This site poses a mixed chemical problem. It offers a strand whose backbone can pair with a partner, greasy patches that want to be covered, and charged side chains that punish a careless neighbor. A binder has to satisfy all three at once. The target is NADH dehydrogenase subunit C from Methanomassiliicoccales, and the binder is a 76-residue miniprotein. Every structure here, and every verdict on binding, comes from computation; none of it is measured in a laboratory.

Target sequence: MSIHANDGAIEKIAERQSLENVRLATIITVDKGDGNLELIYVLDVNGALTSINCEFPQDQELASLSSVFAGAENMEREIIDLMGIRFEGIRGGLFLEPGSSIIAPLRKQPLGVK

Starting binder sequence: GYEYINISVNGYFWDKILKMKTKKEAKKYFDKNIEKYVKLTIEIAKELGLITEEEKEEFIKEALELKKFMFKRLLN

The two are predicted to dock like this:
Amino acid sequence: MSIHANDGAIEKIAERQSLENVRLATIITVDKGDGNLELIYVLDVNGALTSINCEFPQDQELASLSSVFAGAENMEREIIDLMGIRFEGIRGGLFLEPGSSIIAPLRKQPLGVK
Amino acid sequence: GYEYINISVNGYFWDKILKMKTKKEAKKYFDKNIEKYVKLTIEIAKELGLITEEEKEEFIKEALELKKFMFKRLLN
Repeated sequence: MSIHANDGAIEKIAERQSLENVRLATIITVDKGDGNLELIYVLDVNGALTSINCEFPQDQELASLSSVFAGAENMEREIIDLMGIRFEGIRGGLFLEPGSSIIAPLRKQPLGVK
Repeated sequence: GYEYINISVNGYFWDKILKMKTKKEAKKYFDKNIEKYVKLTIEIAKELGLITEEEKEEFIKEALELKKFMFKRLLN
């Protein structure tokens, strides 16, 4: 098992879910344009929205939240295909053809603020 | 400045689509529900300060186009 940038976020989410009524509302992924991305896990805790954030380098594989919330898998597969990042144990290619030249279309291959 | 943002729709939305028995049923479900899900997720992004109220309609339009593209490829 590798250590991942989002391990702490997943641990916090799992702890919260063990203590309260928690639903995973969405996962937001932001390309910050500087070689780093941000994951924002948006939770519905007892009817109120809250978020847990982590920042990570674009080359780093992340841990999957799917062991805590099965619904995270398809959210993560969206992110793999559209943002070009990797989640351990989660296969991409759900929305893009294998061998396609279309890779991470939401990642305009940023060179900063150009 | 502009940032590239993906907001995943409810994960069970795609799971439901994938379990539909026919392409016709999947398209009907997608057409009926996708706008609601996109609007809800964009509203969340606004509440978190990632987009402004002024930008909201542009993001909804772009997200709908992207999800329609994803749906089309999912069925083909």

On the target, the strand from A25 to D31 supplies the backbone, E78 supplies a negative charge on a helix, and L82, F95 and L106 are among the greasy residues. The starting binder lays its strand 1 (around Y4 to V9) along the target strand, while its helices 1 and 3 cover the helix and loops, and helix 2 reaches V42 and L49. This design is the first current lead.

## Step 1: L66Y

Assuming the L66Y variant is built, does it beat the current lead at binding the target? Probably not; the two are predicted to be about even, so the lead stays as it is. L66 sits on the binder's helix 3 and rests against the target's L82 and L106. Y66 keeps L106, gives up L82 and meets P105 instead, while the binder's E3 gains a contact with K108. The new contacts may simply offset the lost one.

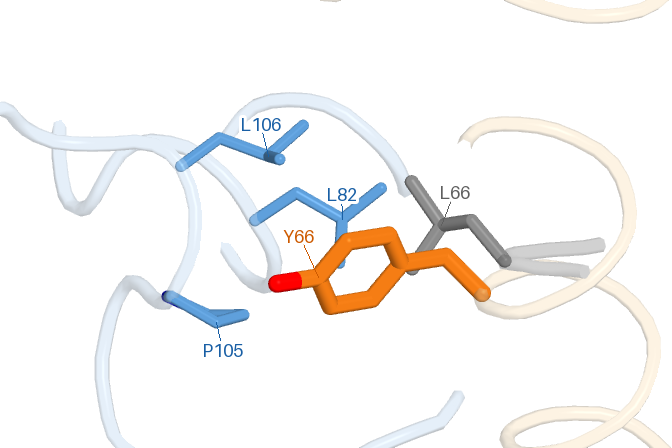
Close-up of L66Y with target residues L82, P105 and L106; the old side chain is gray, the new one orange and the target blue. Throughout, dashed lines are the polar contacts of just the one model drawn; the text follows the consensus of the predictions, so the two can differ.

## Step 2: Y4G/K67R

Do Y4G and K67R together let the binder engage the target more strongly? Yes, more strongly, by prediction, and both substitutions carry forward into a new lead. On strand 1, Y4 lies over the target's L106 and K108; G4 loses that cover but keeps its backbone hydrogen bond with D31. On helix 3, R67 keeps the salt bridge that K67 makes with E78. Nearby, the binder's Y2 now touches V30, and E3 pairs with D31 through its backbone. These extra contacts at the strand's end may explain the gain, but the pair does not show which substitution earns it.

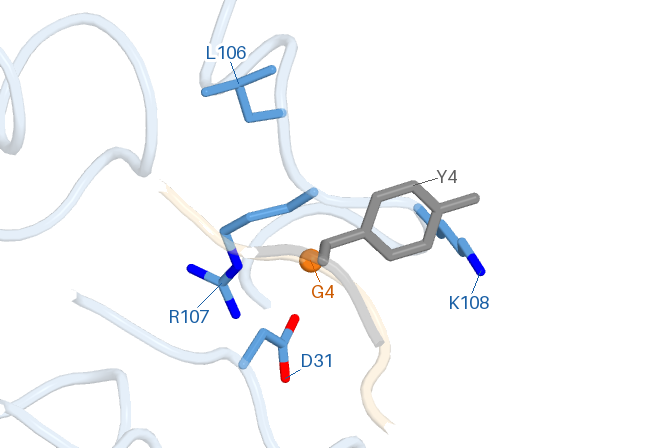
Close-up of Y4G with target residues D31, L106, R107 and K108.

## Step 3: V9Y

Up, down, or flat: predicted binding after V9Y? Down, so V9 stays. This residue closes the binder's strand 1, and its backbone hydrogen bonds to the target's E78. Y9 keeps that bond, and the only contact lost is one between the binder's W14 and N74. That hardly accounts for the drop; perhaps the much larger aromatic side chain is awkward to accommodate here.

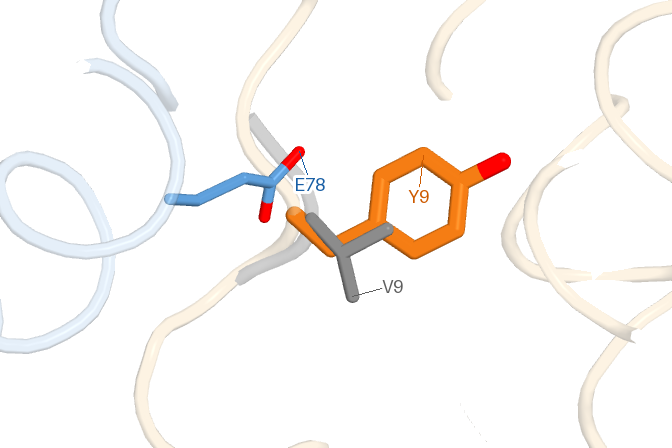
Close-up of V9Y with target residue E78.

## Step 4: L48Q

Is it correct to say that the L48Q variant outperforms the current lead in predicted binding? Incorrect; performance is about on par, and the lead is unchanged. L48, on the binder's helix 2, makes only light contact with the target's I28 and V42. Q48 settles against V42. With so little greasy contact at stake, a polar side chain probably costs little.

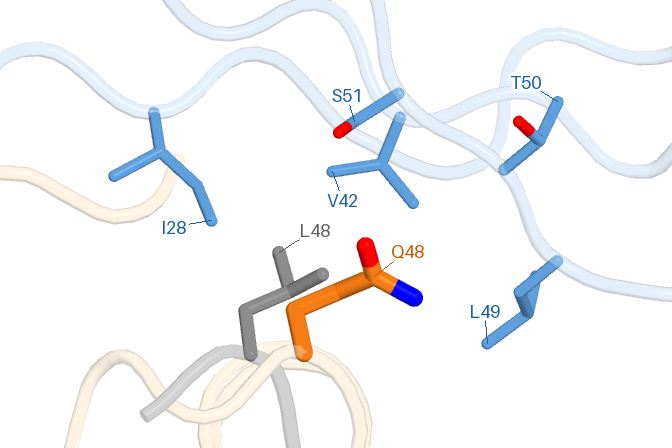
Close-up of L48Q with target residues I28, V42, L49, T50 and S51.

## Step 5: L18S

Would the L18S variant bind the target weaker than the current lead, or stronger? Probably neither; the prediction is roughly equal, and L18 stays. On the binder's helix 1, L18 touches the target's L94. The small, polar S18 makes no lasting contact with the target at all. The leucine's single greasy contact therefore seems to contribute little.

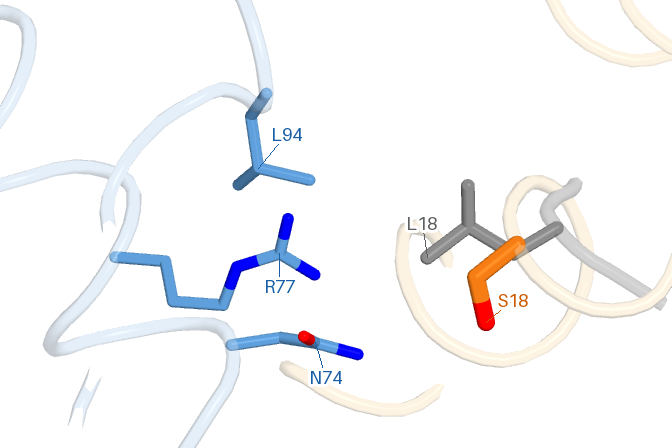
Close-up of L18S with target residues N74, R77 and L94.

## Step 6: R67L

Assuming the R67L variant is built, does it beat the current lead? Probably not; it is predicted to fall short, and R67 stays. This helix 3 residue of the binder forms a salt bridge with the target's E78. L67 cannot, and it only grazes F95. Losing a positive charge opposite a negative one is the likely reason.

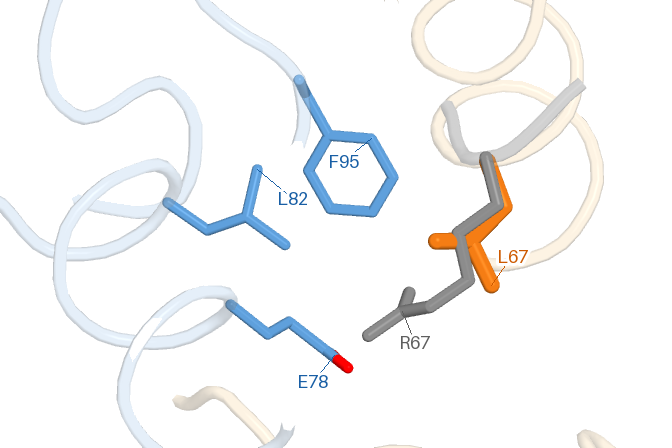
Close-up of R67L with target residues E78, L82 and F95.

## Step 7: L18K

Does L18K let the binder engage the target more strongly? No, about as strongly, by prediction, so the lead does not change. In place of the leucine's contact with the target's L94, K18 hydrogen bonds to N74, but it also brings its positive charge close to R77. Elsewhere the binder's D15 bonds to N74 and R73 reaches I102. Repulsion between like charges may cancel what the new contacts add.

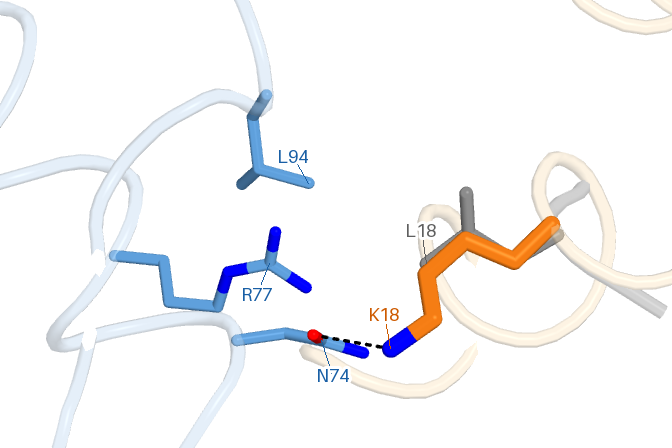
Close-up of L18K with target residues N74, R77 and L94.

## Step 8: N6M/S8Y

Up, down, or flat: predicted binding after N6M and S8Y together? Down, and neither is kept. Both residues lie on the binder's strand 1. N6 hydrogen bonds to the target's E78 and touches M83 and L106; M6 keeps the backbone pairing with T29 and spreads over E78, I79, L82, M83 and L106. S8 pairs with I27 and bonds to T26 through its backbone, while its side chain bonds to the backbones of I27 and M75. Y8 loses all of these and leans on E78. The contacts of Y2 and E3 with V30 and D31 go too, though G4 pairs with L106 and D15 bonds to N74. More greasy contact at position 6 does not seem to make up for the lost hydrogen bonds, but the two effects cannot be separated.

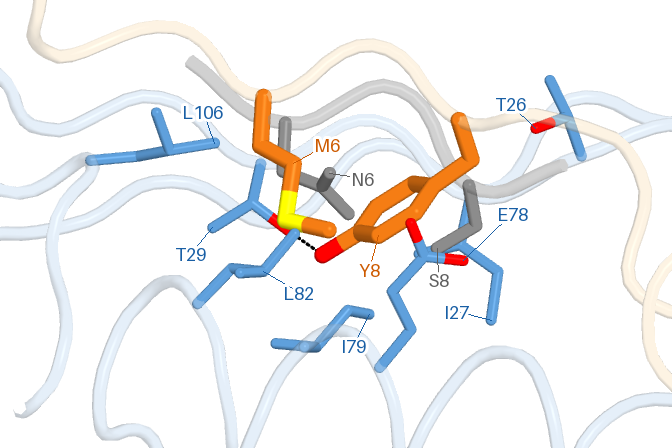
Close-up of N6M/S8Y with target residues T26, I27, T29, E78, I79, L82 and L106.

## Step 9: L66I

Is it correct to say that the L66I variant outperforms the current lead in predicted binding? Correct; it does so by a large margin, and I66 joins the new lead. L66, on the binder's helix 3, touches the target's L82, P105 and L106; I66 keeps the last two. The binder's D15 now bonds to N74 and R73 meets I102, while L50 loses I28. The same small gains accompany L18K without lifting it, so the contacts do not explain so large a change. Isoleucine is as greasy as leucine but differently shaped, which may suit this spot.

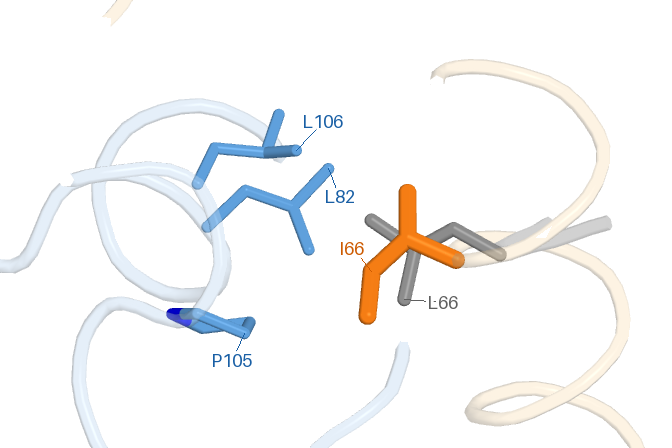
Close-up of L66I with target residues L82, P105 and L106.

## Step 10: I5V/E62L

Would a variant with I5V and E62L bind the target weaker than the current lead, or stronger? Weaker, most likely, so both substitutions are dropped. On the binder's strand 1, I5 sits firmly against the target's I28 and V30, whereas V5 makes only faint contacts there. On helix 3, L62 still touches L106, as E62 does. The binder's Y2 and E3 lose V30, D31 and G33, while G4 gains backbone pairing with L106. The smaller valine may cover the greasy strand less well, though E62L could share the blame.

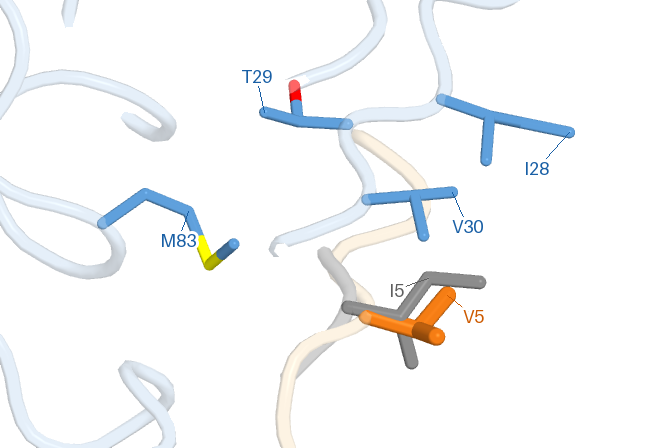
Close-up of I5V with target residues I28, T29, V30 and M83.

## Step 11: G4N/L50I

Assuming a variant with G4N and L50I is built, does it beat the current lead? Probably not; they are predicted to be about even, and the lead stands. On the binder's strand 1, N4 keeps the backbone pairing with the target's D31, adds pairing with L106 and touches K108. In a loop, I50 keeps L50's contact with I40 and adds I28. Against that, Y2 and E3 lose their contacts with V30, D31 and G33. Gains and losses plausibly balance.

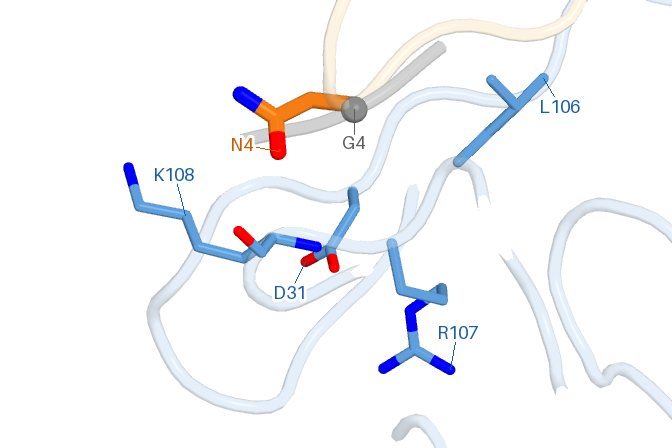
Close-up of G4N with target residues D31, L106, R107 and K108.

## Step 12: S8L/L74F

Do S8L and L74F together let the binder engage the target more strongly? No, far less strongly, by prediction, and the lead keeps S8 and L74. In the lead, S8 on the binder's strand 1 hydrogen bonds to the target's T26, I27 and M75, and L74 on helix 3 lightly meets L94, F95 and E97. The modelled complex for the variant is too uncertain to compare contacts. A leucine side chain cannot hydrogen bond as serine's does, which may matter, but L74F is not ruled out as a cause.

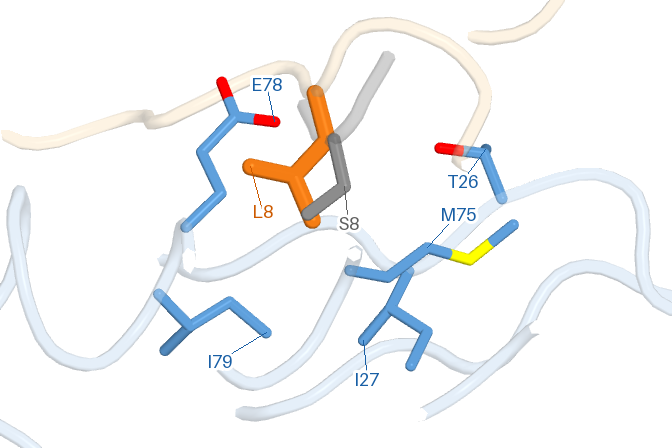
Close-up of S8L with target residues T26, I27, M75, E78 and I79.

## Step 13: R67W/M70L

Up, down, or flat: predicted binding after R67W and M70L together? Down, and steeply, so neither is adopted. Both positions are on the binder's helix 3. R67 pairs its charge with the target's E78 and lies against F95; M70 covers F95 and I102. Here too the variant's modelled placement is unreliable, leaving no new contacts to read. Tryptophan lacks arginine's charge, a loss that also accompanies the weaker R67L, but the share due to M70L is unknown.

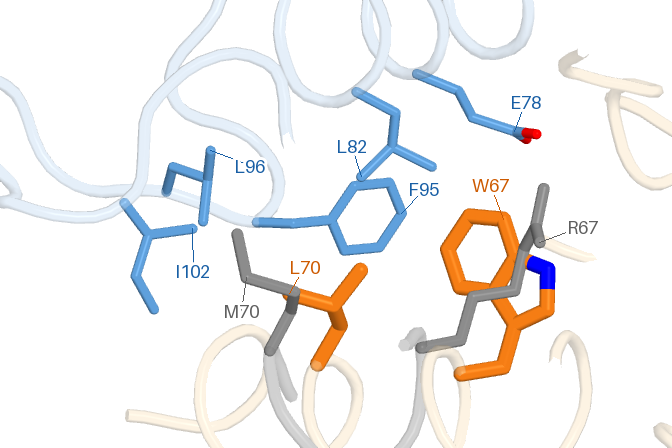
Close-up of M70L/R67W with target residues E78, L82, F95, L96 and I102.

## Step 14: I5K/E62D

Is it correct to say that the variant with I5K and E62D outperforms the current lead in predicted binding? Incorrect; it underperforms badly, and the lead is unchanged. K5 still touches the target's V30 but loses I28, and D62 no longer reaches L106. The binder's Y2 and E3 again lose V30, D31 and G33. A charged lysine is probably a poor match for the greasy surface under I5, although the pair leaves E62D's part open.

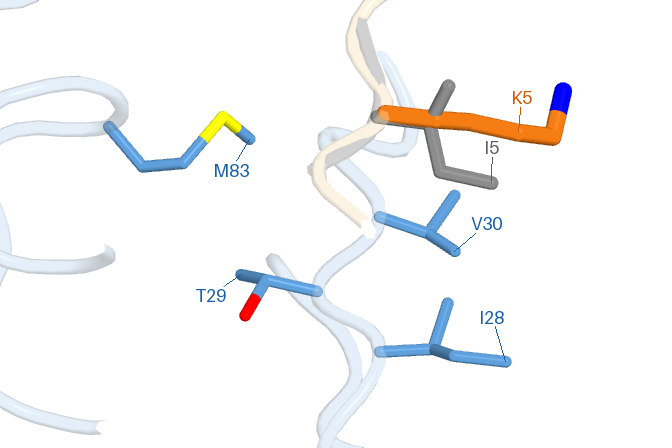
Close-up of I5K with target residues I28, T29, V30 and M83.

## Step 15: M70A

Would the M70A variant bind the target weaker than the current lead, or stronger? Much weaker, most likely, so M70 stays. A70, on the binder's helix 3, keeps contact with the target's F95 but loses I102. Further off, N6 loses its bond to E78, D15 its bond to N74, and E47 its contact with L49. Alanine is probably too small to cover this greasy patch.

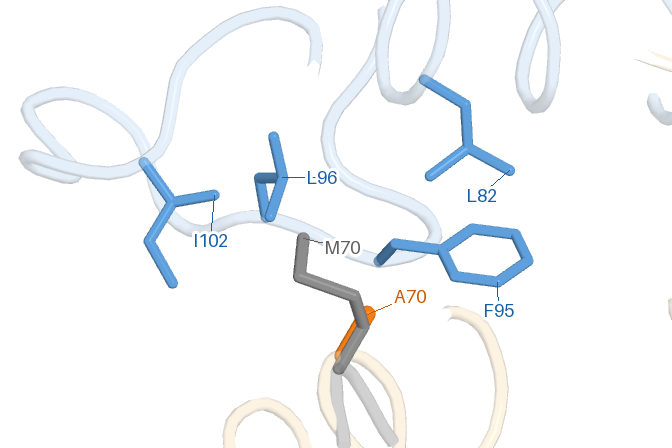
Close-up of M70A with target residues L82, F95, L96 and I102.

## Step 16: L48E/M70G

Assuming a variant with L48E and M70G is built, does it beat the current lead? Probably not; it is predicted to fall short, and both are set aside. On the binder's helix 2, E48 keeps the target's V42 and hydrogen bonds to S51. On helix 3, G70 only brushes F95 and loses I102. The binder's I7, W14 and I44 gain contacts with T26, E78 and V42, while N6, I66 and R73 lose E78, L106 and I102. Glycine has no side chain to cover the greasy patch, a likely but not isolated cause.

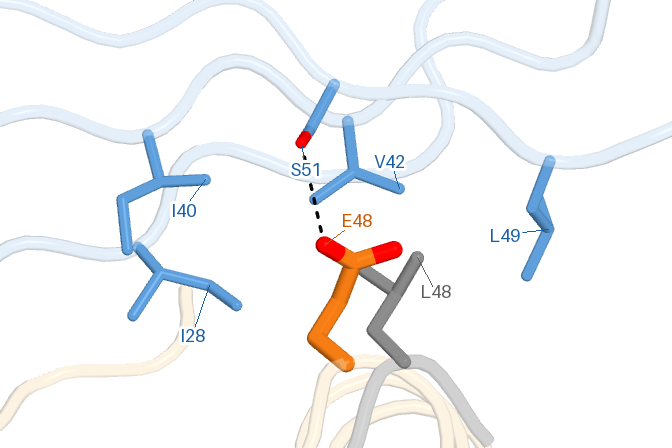
Close-up of L48E with target residues I28, I40, V42, L49 and S51.

## Step 17: N10P

Does N10P let the binder engage the target more strongly? Yes, more strongly, by prediction, and P10 enters the lead. This loop residue follows the binder's strand 1 and, before and after, only skims the target's M75. Elsewhere I44 gains L49 and L50 gains I28, while L18, E47 and R67 lose L94, L49 and F95. These mixed shifts do not settle the matter; proline's rigidity may help hold the loop in shape.

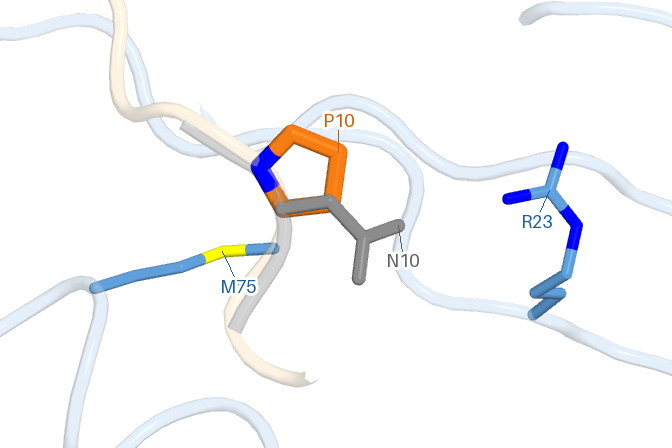
Close-up of N10P with target residues R23 and M75.

## The final design

The last lead is the best overall. It carries Y4G, K67R, L66I and N10P, and is predicted to bind far better than the starting design.

Final binder sequence: GYEGINISVPGYFWDKILKMKTKKEAKKYFDKNIEKYVKLTIEIAKELGLITEEEKEEFIKEALEIRKFMFKRLLN

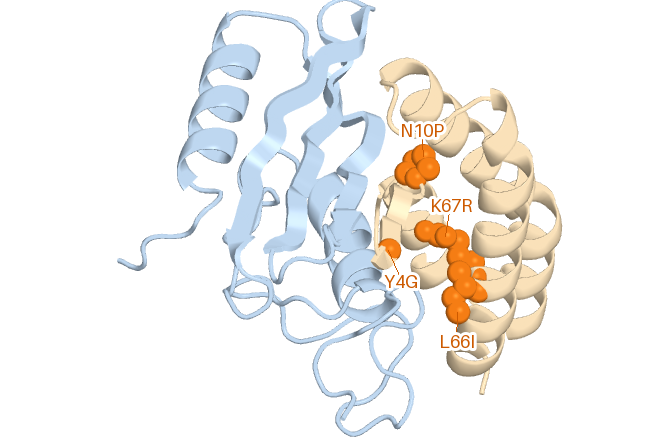
The whole final complex, with the target pale blue, the binder pale orange and the side chains that differ from the start shown as orange spheres.

## What this target wants from a binder

The predictions favor a binder strand that pairs its backbone with the target's T26 to D31. Within it, position 5 appears to want a large greasy side chain over I28 and V30; valine and lysine both fare worse, though each arrives with a change at E62. Position 8 seems to want a small polar serine, since tyrosine and leucine lose out, again in company. Valine is favored over tyrosine at position 9. Glycine serves at position 4, though asparagine, tested alongside L50I, does about as well.

On helix 3, position 67 calls for a positive charge facing E78, and uncharged replacements are best avoided. Position 66 favors isoleucine, with leucine well behind it. Position 70 favors methionine over F95 and I102; alanine alone is costly, and leucine and glycine fail only in pairs. Proline is favored at loop position 10.

Positions 18 and 48 are forgiving: serine or lysine at 18, and glutamine at 48, change little. They look like places to tune other properties, while the strand and helix 3 carry the interface.